The target is the two-component cell cycle response regulator DivK.

Target sequence: MAKILIIEDNITNMKLASFLLERYGHTVLQAMEAETGQQLAQKEKPDLILMDIQLPDRDGLTLTRMLKSDPATTSIKIIALTAFVMKGDEEKIRAAGCDGYIAKPFHHQEFMAVIEAALT

Starting nanobody, numbered sequentially along the chain like the target: QVQLQESGGGLVQAGGSLRLSCAAAGRDFIIKIRGWFRQAPGKEREFVGTMVIARGRIYYADSVKGRFIISRDNAKNTVYLQMNSLKPEDTAVYYCAALVRFVGESSLHWYWGQGTQVTVSS

Modelled complex:
Amino acid sequence: MAKILIIEDNITNMKLASFLLERYGHTVLQAMEAETGQQLAQKEKPDLILMDIQLPDRDGLTLTRMLKSDPATTSIKIIALTAFVMKGDEEKIRAAGCDGYIAKPFHHQEFMAVIEAALT
Amino acid sequence: QVQLQESGGGLVQAGGSLRLSCAAAGRDFIIKIRGWFRQAPGKEREFVGTMVIARGRIYYADSVKGRFIISRDNAKNTVYLQMNSLKPEDTAVYYCAALVRFVGESSLHWYWGQGTQVTVSS
């Protein structure tokens, strides 16, 4: 069981990701905006963050760089959620400090496999 | 640095079986997932099934669940895909895959084999 923060502004994606993670026994925290997500990451210190790259208030990769540069949050695993898995996008995701990625829309079993792998 | 080699593909009649093998080689990485994907001509690469190494948990795509079985032989650093009750729609190039973390790095990277053709005739 892990504490997982989902930073995602799409209600359908949020509900699906939360359902899958809770079904497998994880505690889920939700943020619909980058600023809320940042505050929860700092306050709650989750084991893993699912980071939507495209958020309404701030670029998710920018938030990733900030969390990874802060000693208080740098150890948190960050998996990007992305609609695009083009060669250039993957490199940007890695360069920002993400520990991996999951393509949207989610294939349920692939989604859970990657999350399990990321949690060690 | 990660090398994956598939074998065992071929031509088989509908209802038949095949067993694919994937040997992994290389150093300075930790494999987190071993698995199988497939790609039919003109289509996107499709998830078939994966084993999460740390816990041994196996995930299957709904389209193959109950027909395909993933297993491993740790001594040979090899994973297998036993494909039973094959259908023409299973025809594809099958890729073994590994999700790895390199020693000294934090990020996960997918690596792919060269692929092996499976053709299921009606």

All structures and binding effects here were predicted by evaluating modelled interfaces, not measured.

## L99Y

The binder's CDR3 change L99Y was computed to be strongly unfavorable. Leucine had only grazed target A117, yet with tyrosine the complex could not be modelled reliably. There may have been too little room for an aromatic ring, but no dependable contacts were available to show this.

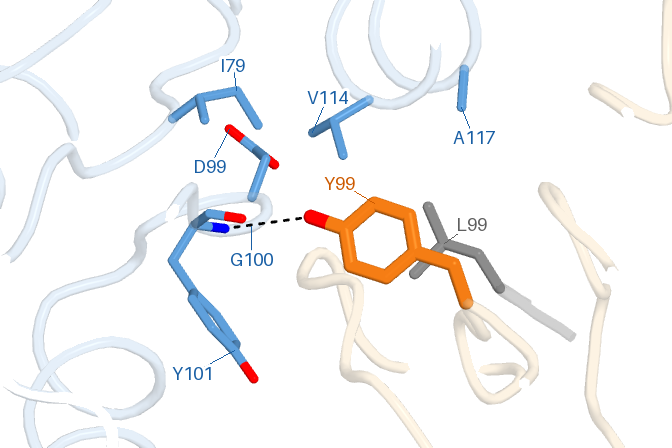
Binder change L99Y near target V114 and A117, with the old side chain in gray, the new one in orange and target residues in blue. Each close-up shows one of several predicted models, with close polar atoms joined by dashes; some don't hold up in repeat predictions, and the text doesn't count them.

## S106F

S106F, also in CDR3, was computed to be highly unfavorable. Serine had formed a hydrogen bond with target D99, whereas the mutant had no convincing bound arrangement. Phenylalanine cannot make that bond, and its nonpolar ring was probably a poor neighbor for the carboxylate.

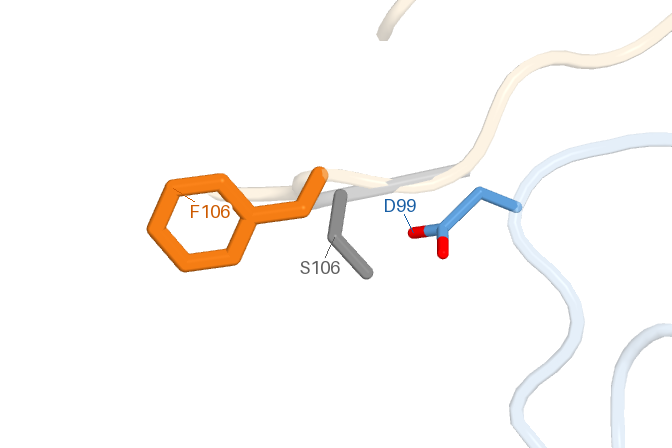
Binder change S106F beside target D99.

## S106R

At the same binder position, S106R was computed to be favorable. Arginine replaced serine's hydrogen bond to target D99 with a salt bridge, rested against S75 and D99, and donated hydrogen bonds to the target backbone at T74, S75 and I76. Its reach and multiple donors apparently outweighed the nearby positive charge of target K68. This mutant became the working design.

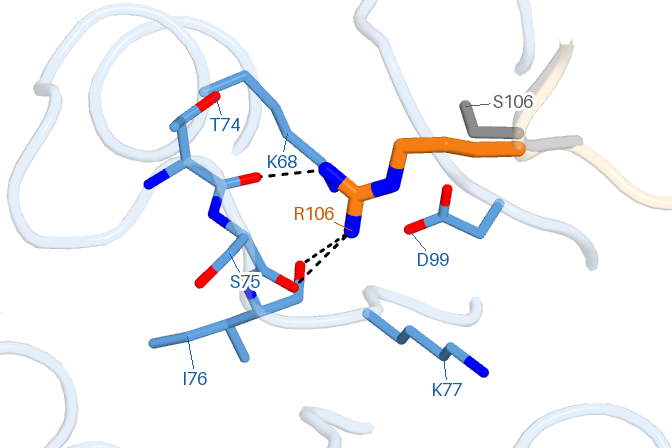
Binder change S106R with target K68, T74, S75, I76 and D99.

## R55K

The CDR2 change R55K was computed to be about neutral. Arginine had brushed target M1, E116 and T120, and lysine brushed only the latter two. Binder Y59 also lost its contact with target Y24. Exchanging one positive side chain for another seemed to matter little at this edge of the interface, and R55 stayed.

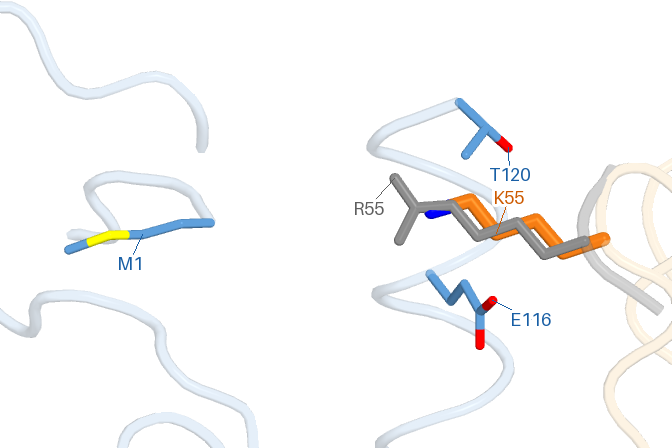
Binder change R55K near target M1, E116 and T120.

## L99S

Serine at binder position 99, L99S, was computed to be strongly unfavorable. Leucine's light contacts with target V114 and A117 gave way to a complex that could not be placed with confidence. Since both a larger and a smaller residue had this effect, leucine may have supported the shape of CDR3. Its sparse target contacts did not explain the sensitivity.

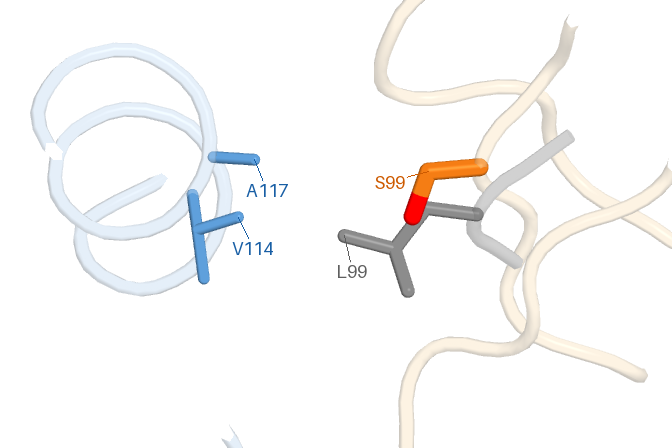
Binder change L99S near target V114 and A117.

## L108F

L108F in CDR3 was computed to be unfavorable. Phenylalanine kept leucine's main-chain hydrogen bond with target D99 and its packing against A118, and it also reached A117. Elsewhere, binder D62 lost its hydrogen bond to target Q109. The rigid ring may have shifted the binder enough to cancel the benefit of the added contact.

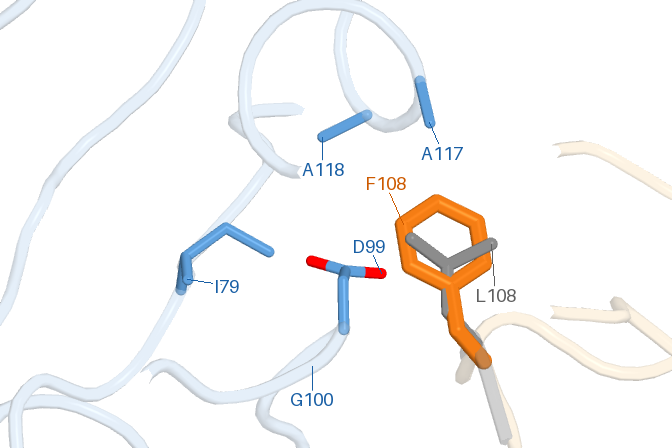
Binder change L108F with target D99, A117 and A118.

## S107L

The neighboring CDR3 change S107L was computed to be strongly favorable. Serine had lain against target D99, while leucine spread across E90, R94, C98 and G100, probably burying nonpolar surface against the carbon portions of these residues.

The surrounding loop also adjusted. Binder E105 gained a salt bridge with target R94, and binder H109 traded packing on R94 for a hydrogen bond to E90. Binder R106 met target G97 but released its bonds to the T74 and S75 backbone. L107 joined R106 in the working design.

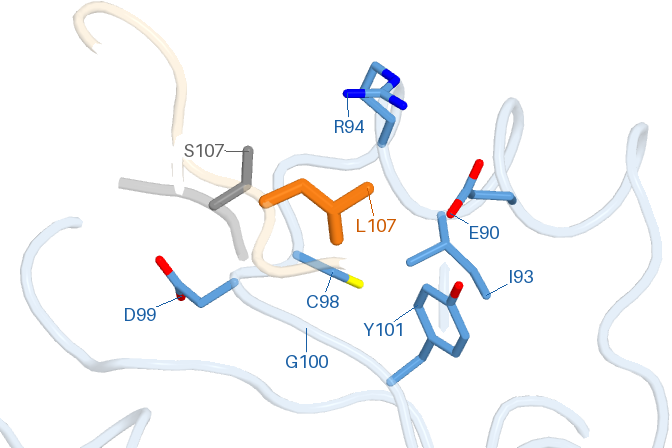
Binder change S107L with target E90, R94, C98, D99 and G100.

## L108M

Methionine at binder position 108, L108M, was computed to be favorable. It preserved the main-chain bond to target D99 and extended leucine's packing from A118 to A117, while binder R106 regained its bond to the target T74 backbone. Phenylalanine had reached the same alanines, so the advantage probably lay in how a slender, flexible chain fitted against them. M108 was carried forward.

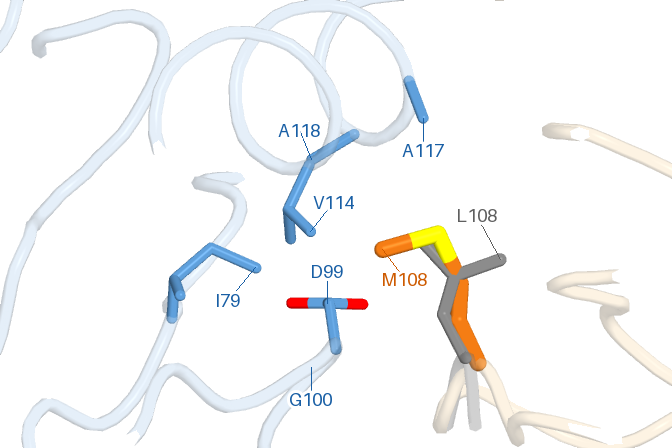
Binder change L108M with target D99, A117 and A118.

## L107P

L107P was computed to be highly unfavorable. In the working design, binder L107 covered target R94, C98, D99 and G100, but proline retained only R94. Binder H109 gained packing against R94, while binder R106 lost its packing against target K68 and G97. The short ring likely left the patch uncovered and may also have constrained the loop's backbone.

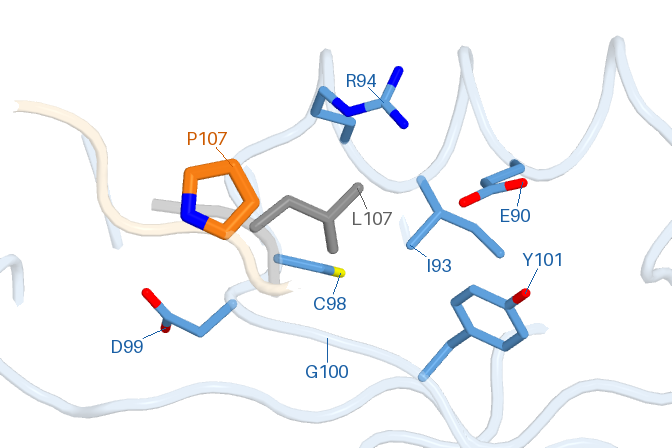
Binder change L107P with target R94, C98, D99 and G100.

## I33R

In CDR1, I33R was computed to be strongly unfavorable. Isoleucine had sat against A113, V114 and A117, a nonpolar face of a target helix. The arginine mutant yielded no trustworthy complex, plausibly because a long, charged side chain was costly to bury there.

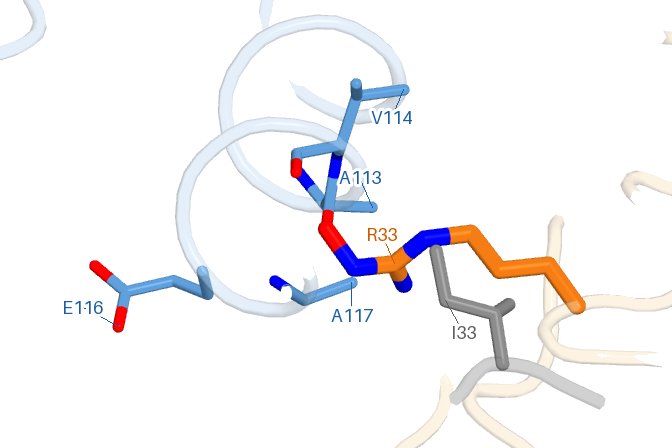
Binder change I33R with target A113, V114 and A117.

## R106K

Although it preserved the charge, the binder change R106K was computed to be unfavorable. Arginine had lain against target K68 and G97 and formed hydrogen bonds with both the side chain and backbone of T74. Lysine lost these interactions but remained near the like charge of K68. This suggested that arginine's broad guanidinium group supplied something that positive charge alone could not.

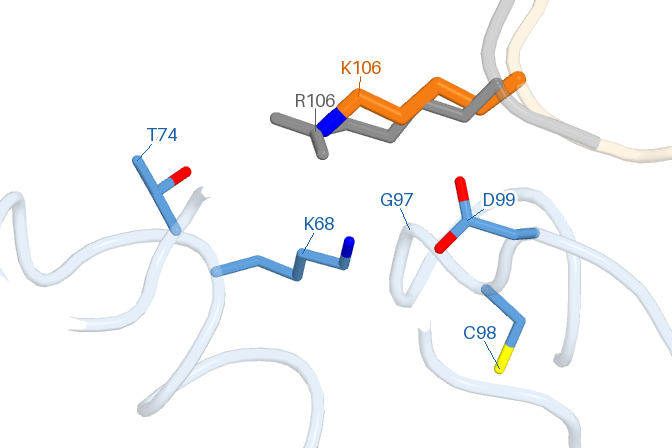
Binder change R106K with target K68, T74 and G97.

## H109T

The CDR3 change H109T was computed to be favorable. Histidine had formed a hydrogen bond with target R94, whereas threonine made only glancing contact with E90, R94 and Y101. These contacts did not account for the gain, though the smaller residue may have eased crowding. The working design took on T109.

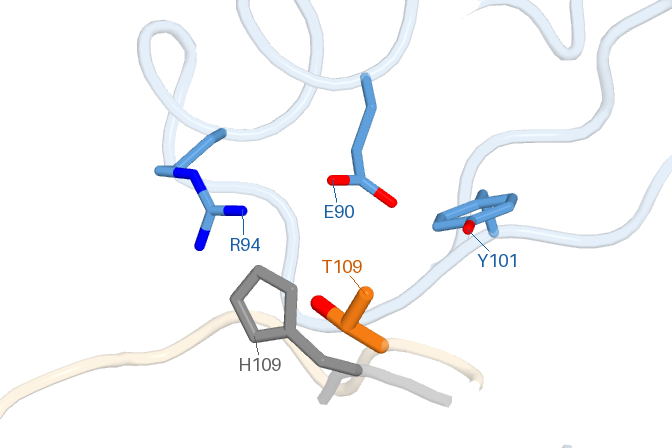
Binder change H109T near target E90, R94 and Y101.

## M108I

For M108I, the effect was computed to be unfavorable. Isoleucine kept the main-chain bond to target D99 and the contact with A118 but lost methionine's reach to A117. New packing between binder L99 and target V114 did not compensate. The shorter, branched side chain appeared to fit this surface less well.

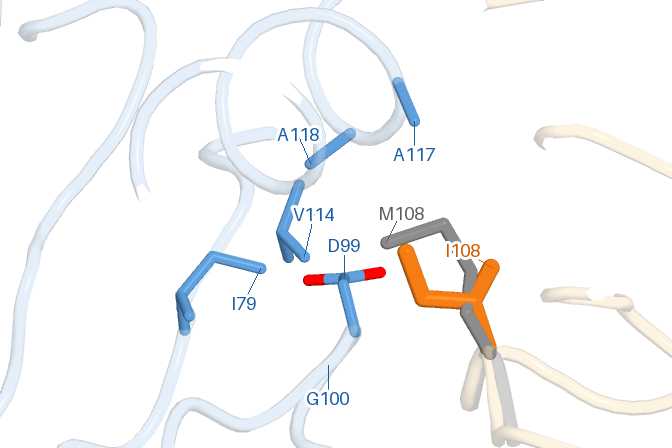
Binder change M108I with target D99, A117 and A118.

## R106G

Removing the side chain with R106G was computed to be unfavorable. In the current model, binder R106 leaned on target K68 and G97, while glycine merely skimmed C98 and D99. Relief from the like charge of K68 apparently did not repay the lost packing, and glycine may also have loosened the loop.

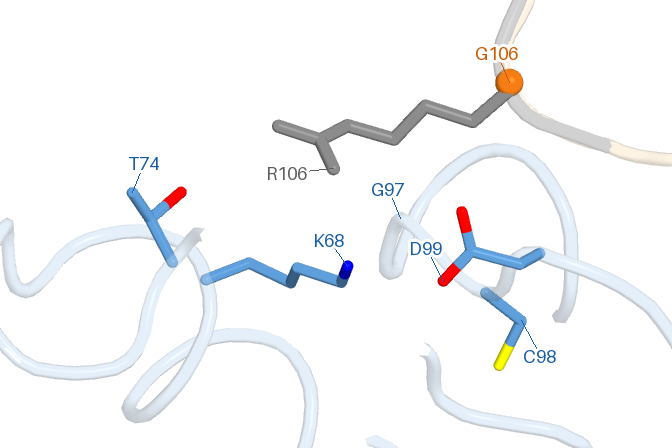
Binder change R106G with target K68, G97, C98 and D99.

## L107R

L107R was computed to be very unfavorable. Of leucine's contacts with target R94, C98 and G100, arginine kept only R94, bringing two positive charges together. Binder E105 lost its salt bridge to R94, and binder R106 moved from target K68 and G97 to S75, bonding with its backbone. Repulsion and poorer coverage of the patch probably both contributed.

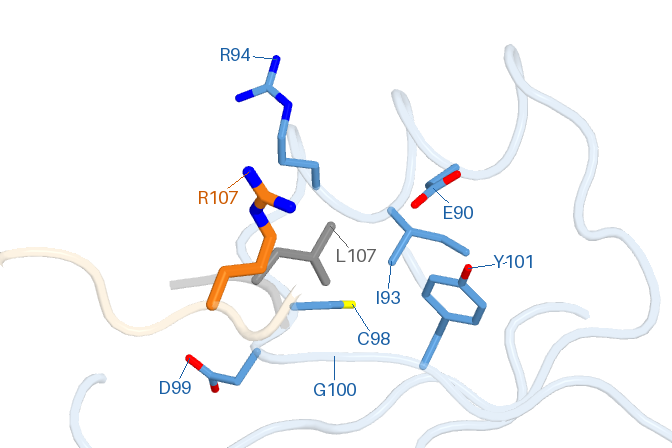
Binder change L107R with target R94, C98 and G100.

## E105A

The CDR3 change E105A was computed to make little difference. Glutamate had formed a salt bridge with target R94, and alanine had no persistent target contact. The bridge seemed to add little, as often happens when charges are also well solvated by water. E105 was retained.

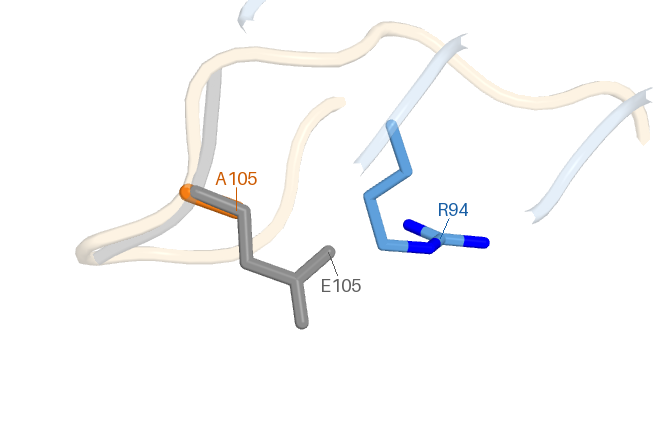
Binder change E105A near target R94.

## R55A

Back in CDR2, R55A was computed to be essentially neutral. Arginine had rested on target T120, while alanine rested on E116 instead. Together with the lysine mutant, this suggested that binder position 55 needed neither length nor charge. R55 remained in place.

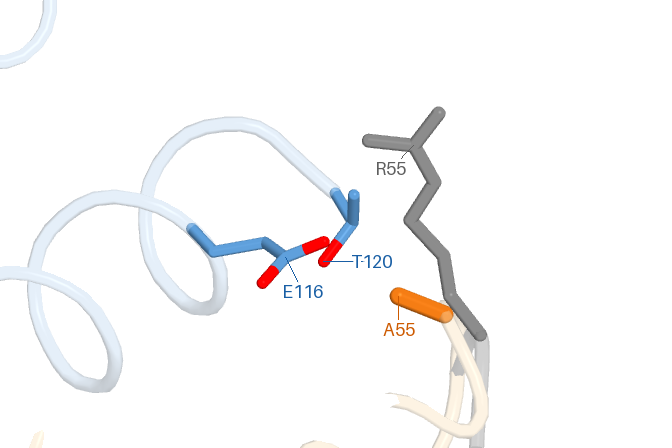
Binder change R55A near target E116 and T120.

## The resulting design

The best design combined S106R, S107L, L108M and H109T, all in CDR3. Its interface was modelled with confidence, and its predicted binding was far more favorable than that of the starting nanobody.

Final sequence: QVQLQESGGGLVQAGGSLRLSCAAAGRDFIIKIRGWFRQAPGKEREFVGTMVIARGRIYYADSVKGRFIISRDNAKNTVYLQMNSLKPEDTAVYYCAALVRFVGERLMTWYWGQGTQVTVSS

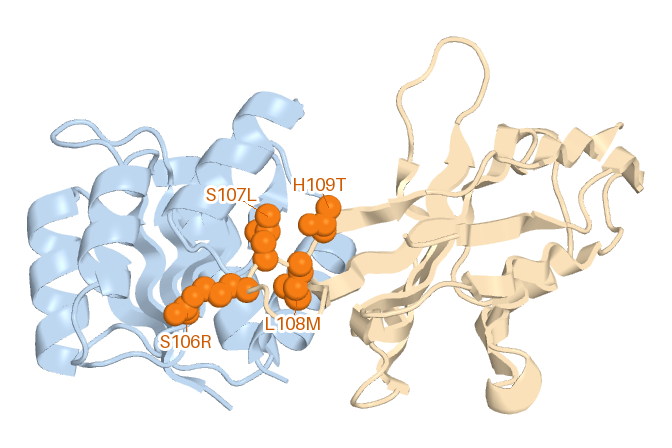
The final complex, with the target in pale blue, the binder in pale orange and side chains that differ from the start as orange spheres.

## What the predictions favored

The predictions favored nonpolar coverage of the target's C-terminal helix. Binder I33 sat on target A113, V114 and A117, where arginine was poorly tolerated. Binder M108 covered target A117 and A118 while bonding to the D99 backbone, and flexible methionine was preferred over leucine, isoleucine or phenylalanine.

Other contacts persisted but were never tested by substitution. Binder F37 and F47 met target E110, with F47 also reaching H107 and Q109. Binder K32 and V52 lay against target A117, while binder R57 and Y59 engaged target E116 through a salt bridge and a hydrogen bond, respectively.

The largest predicted gain came from leucine at binder position 107, against target R94, C98 and G100, where serine, proline and arginine all fared much worse. Binder position 106 favored arginine over serine, lysine, glycine and especially phenylalanine, although its polar partners varied between models. Threonine was preferred to histidine at binder position 109, and binder positions 55 and 105 tolerated alanine.

Overall, the predictions favored well-fitting aliphatic side chains on these target patches and arginine at binder position 106. They argued against aromatic rings at binder positions 99, 106 and 108, positive charge at 33 or 107, and shrinking L99 to serine, however slight its direct contact appeared.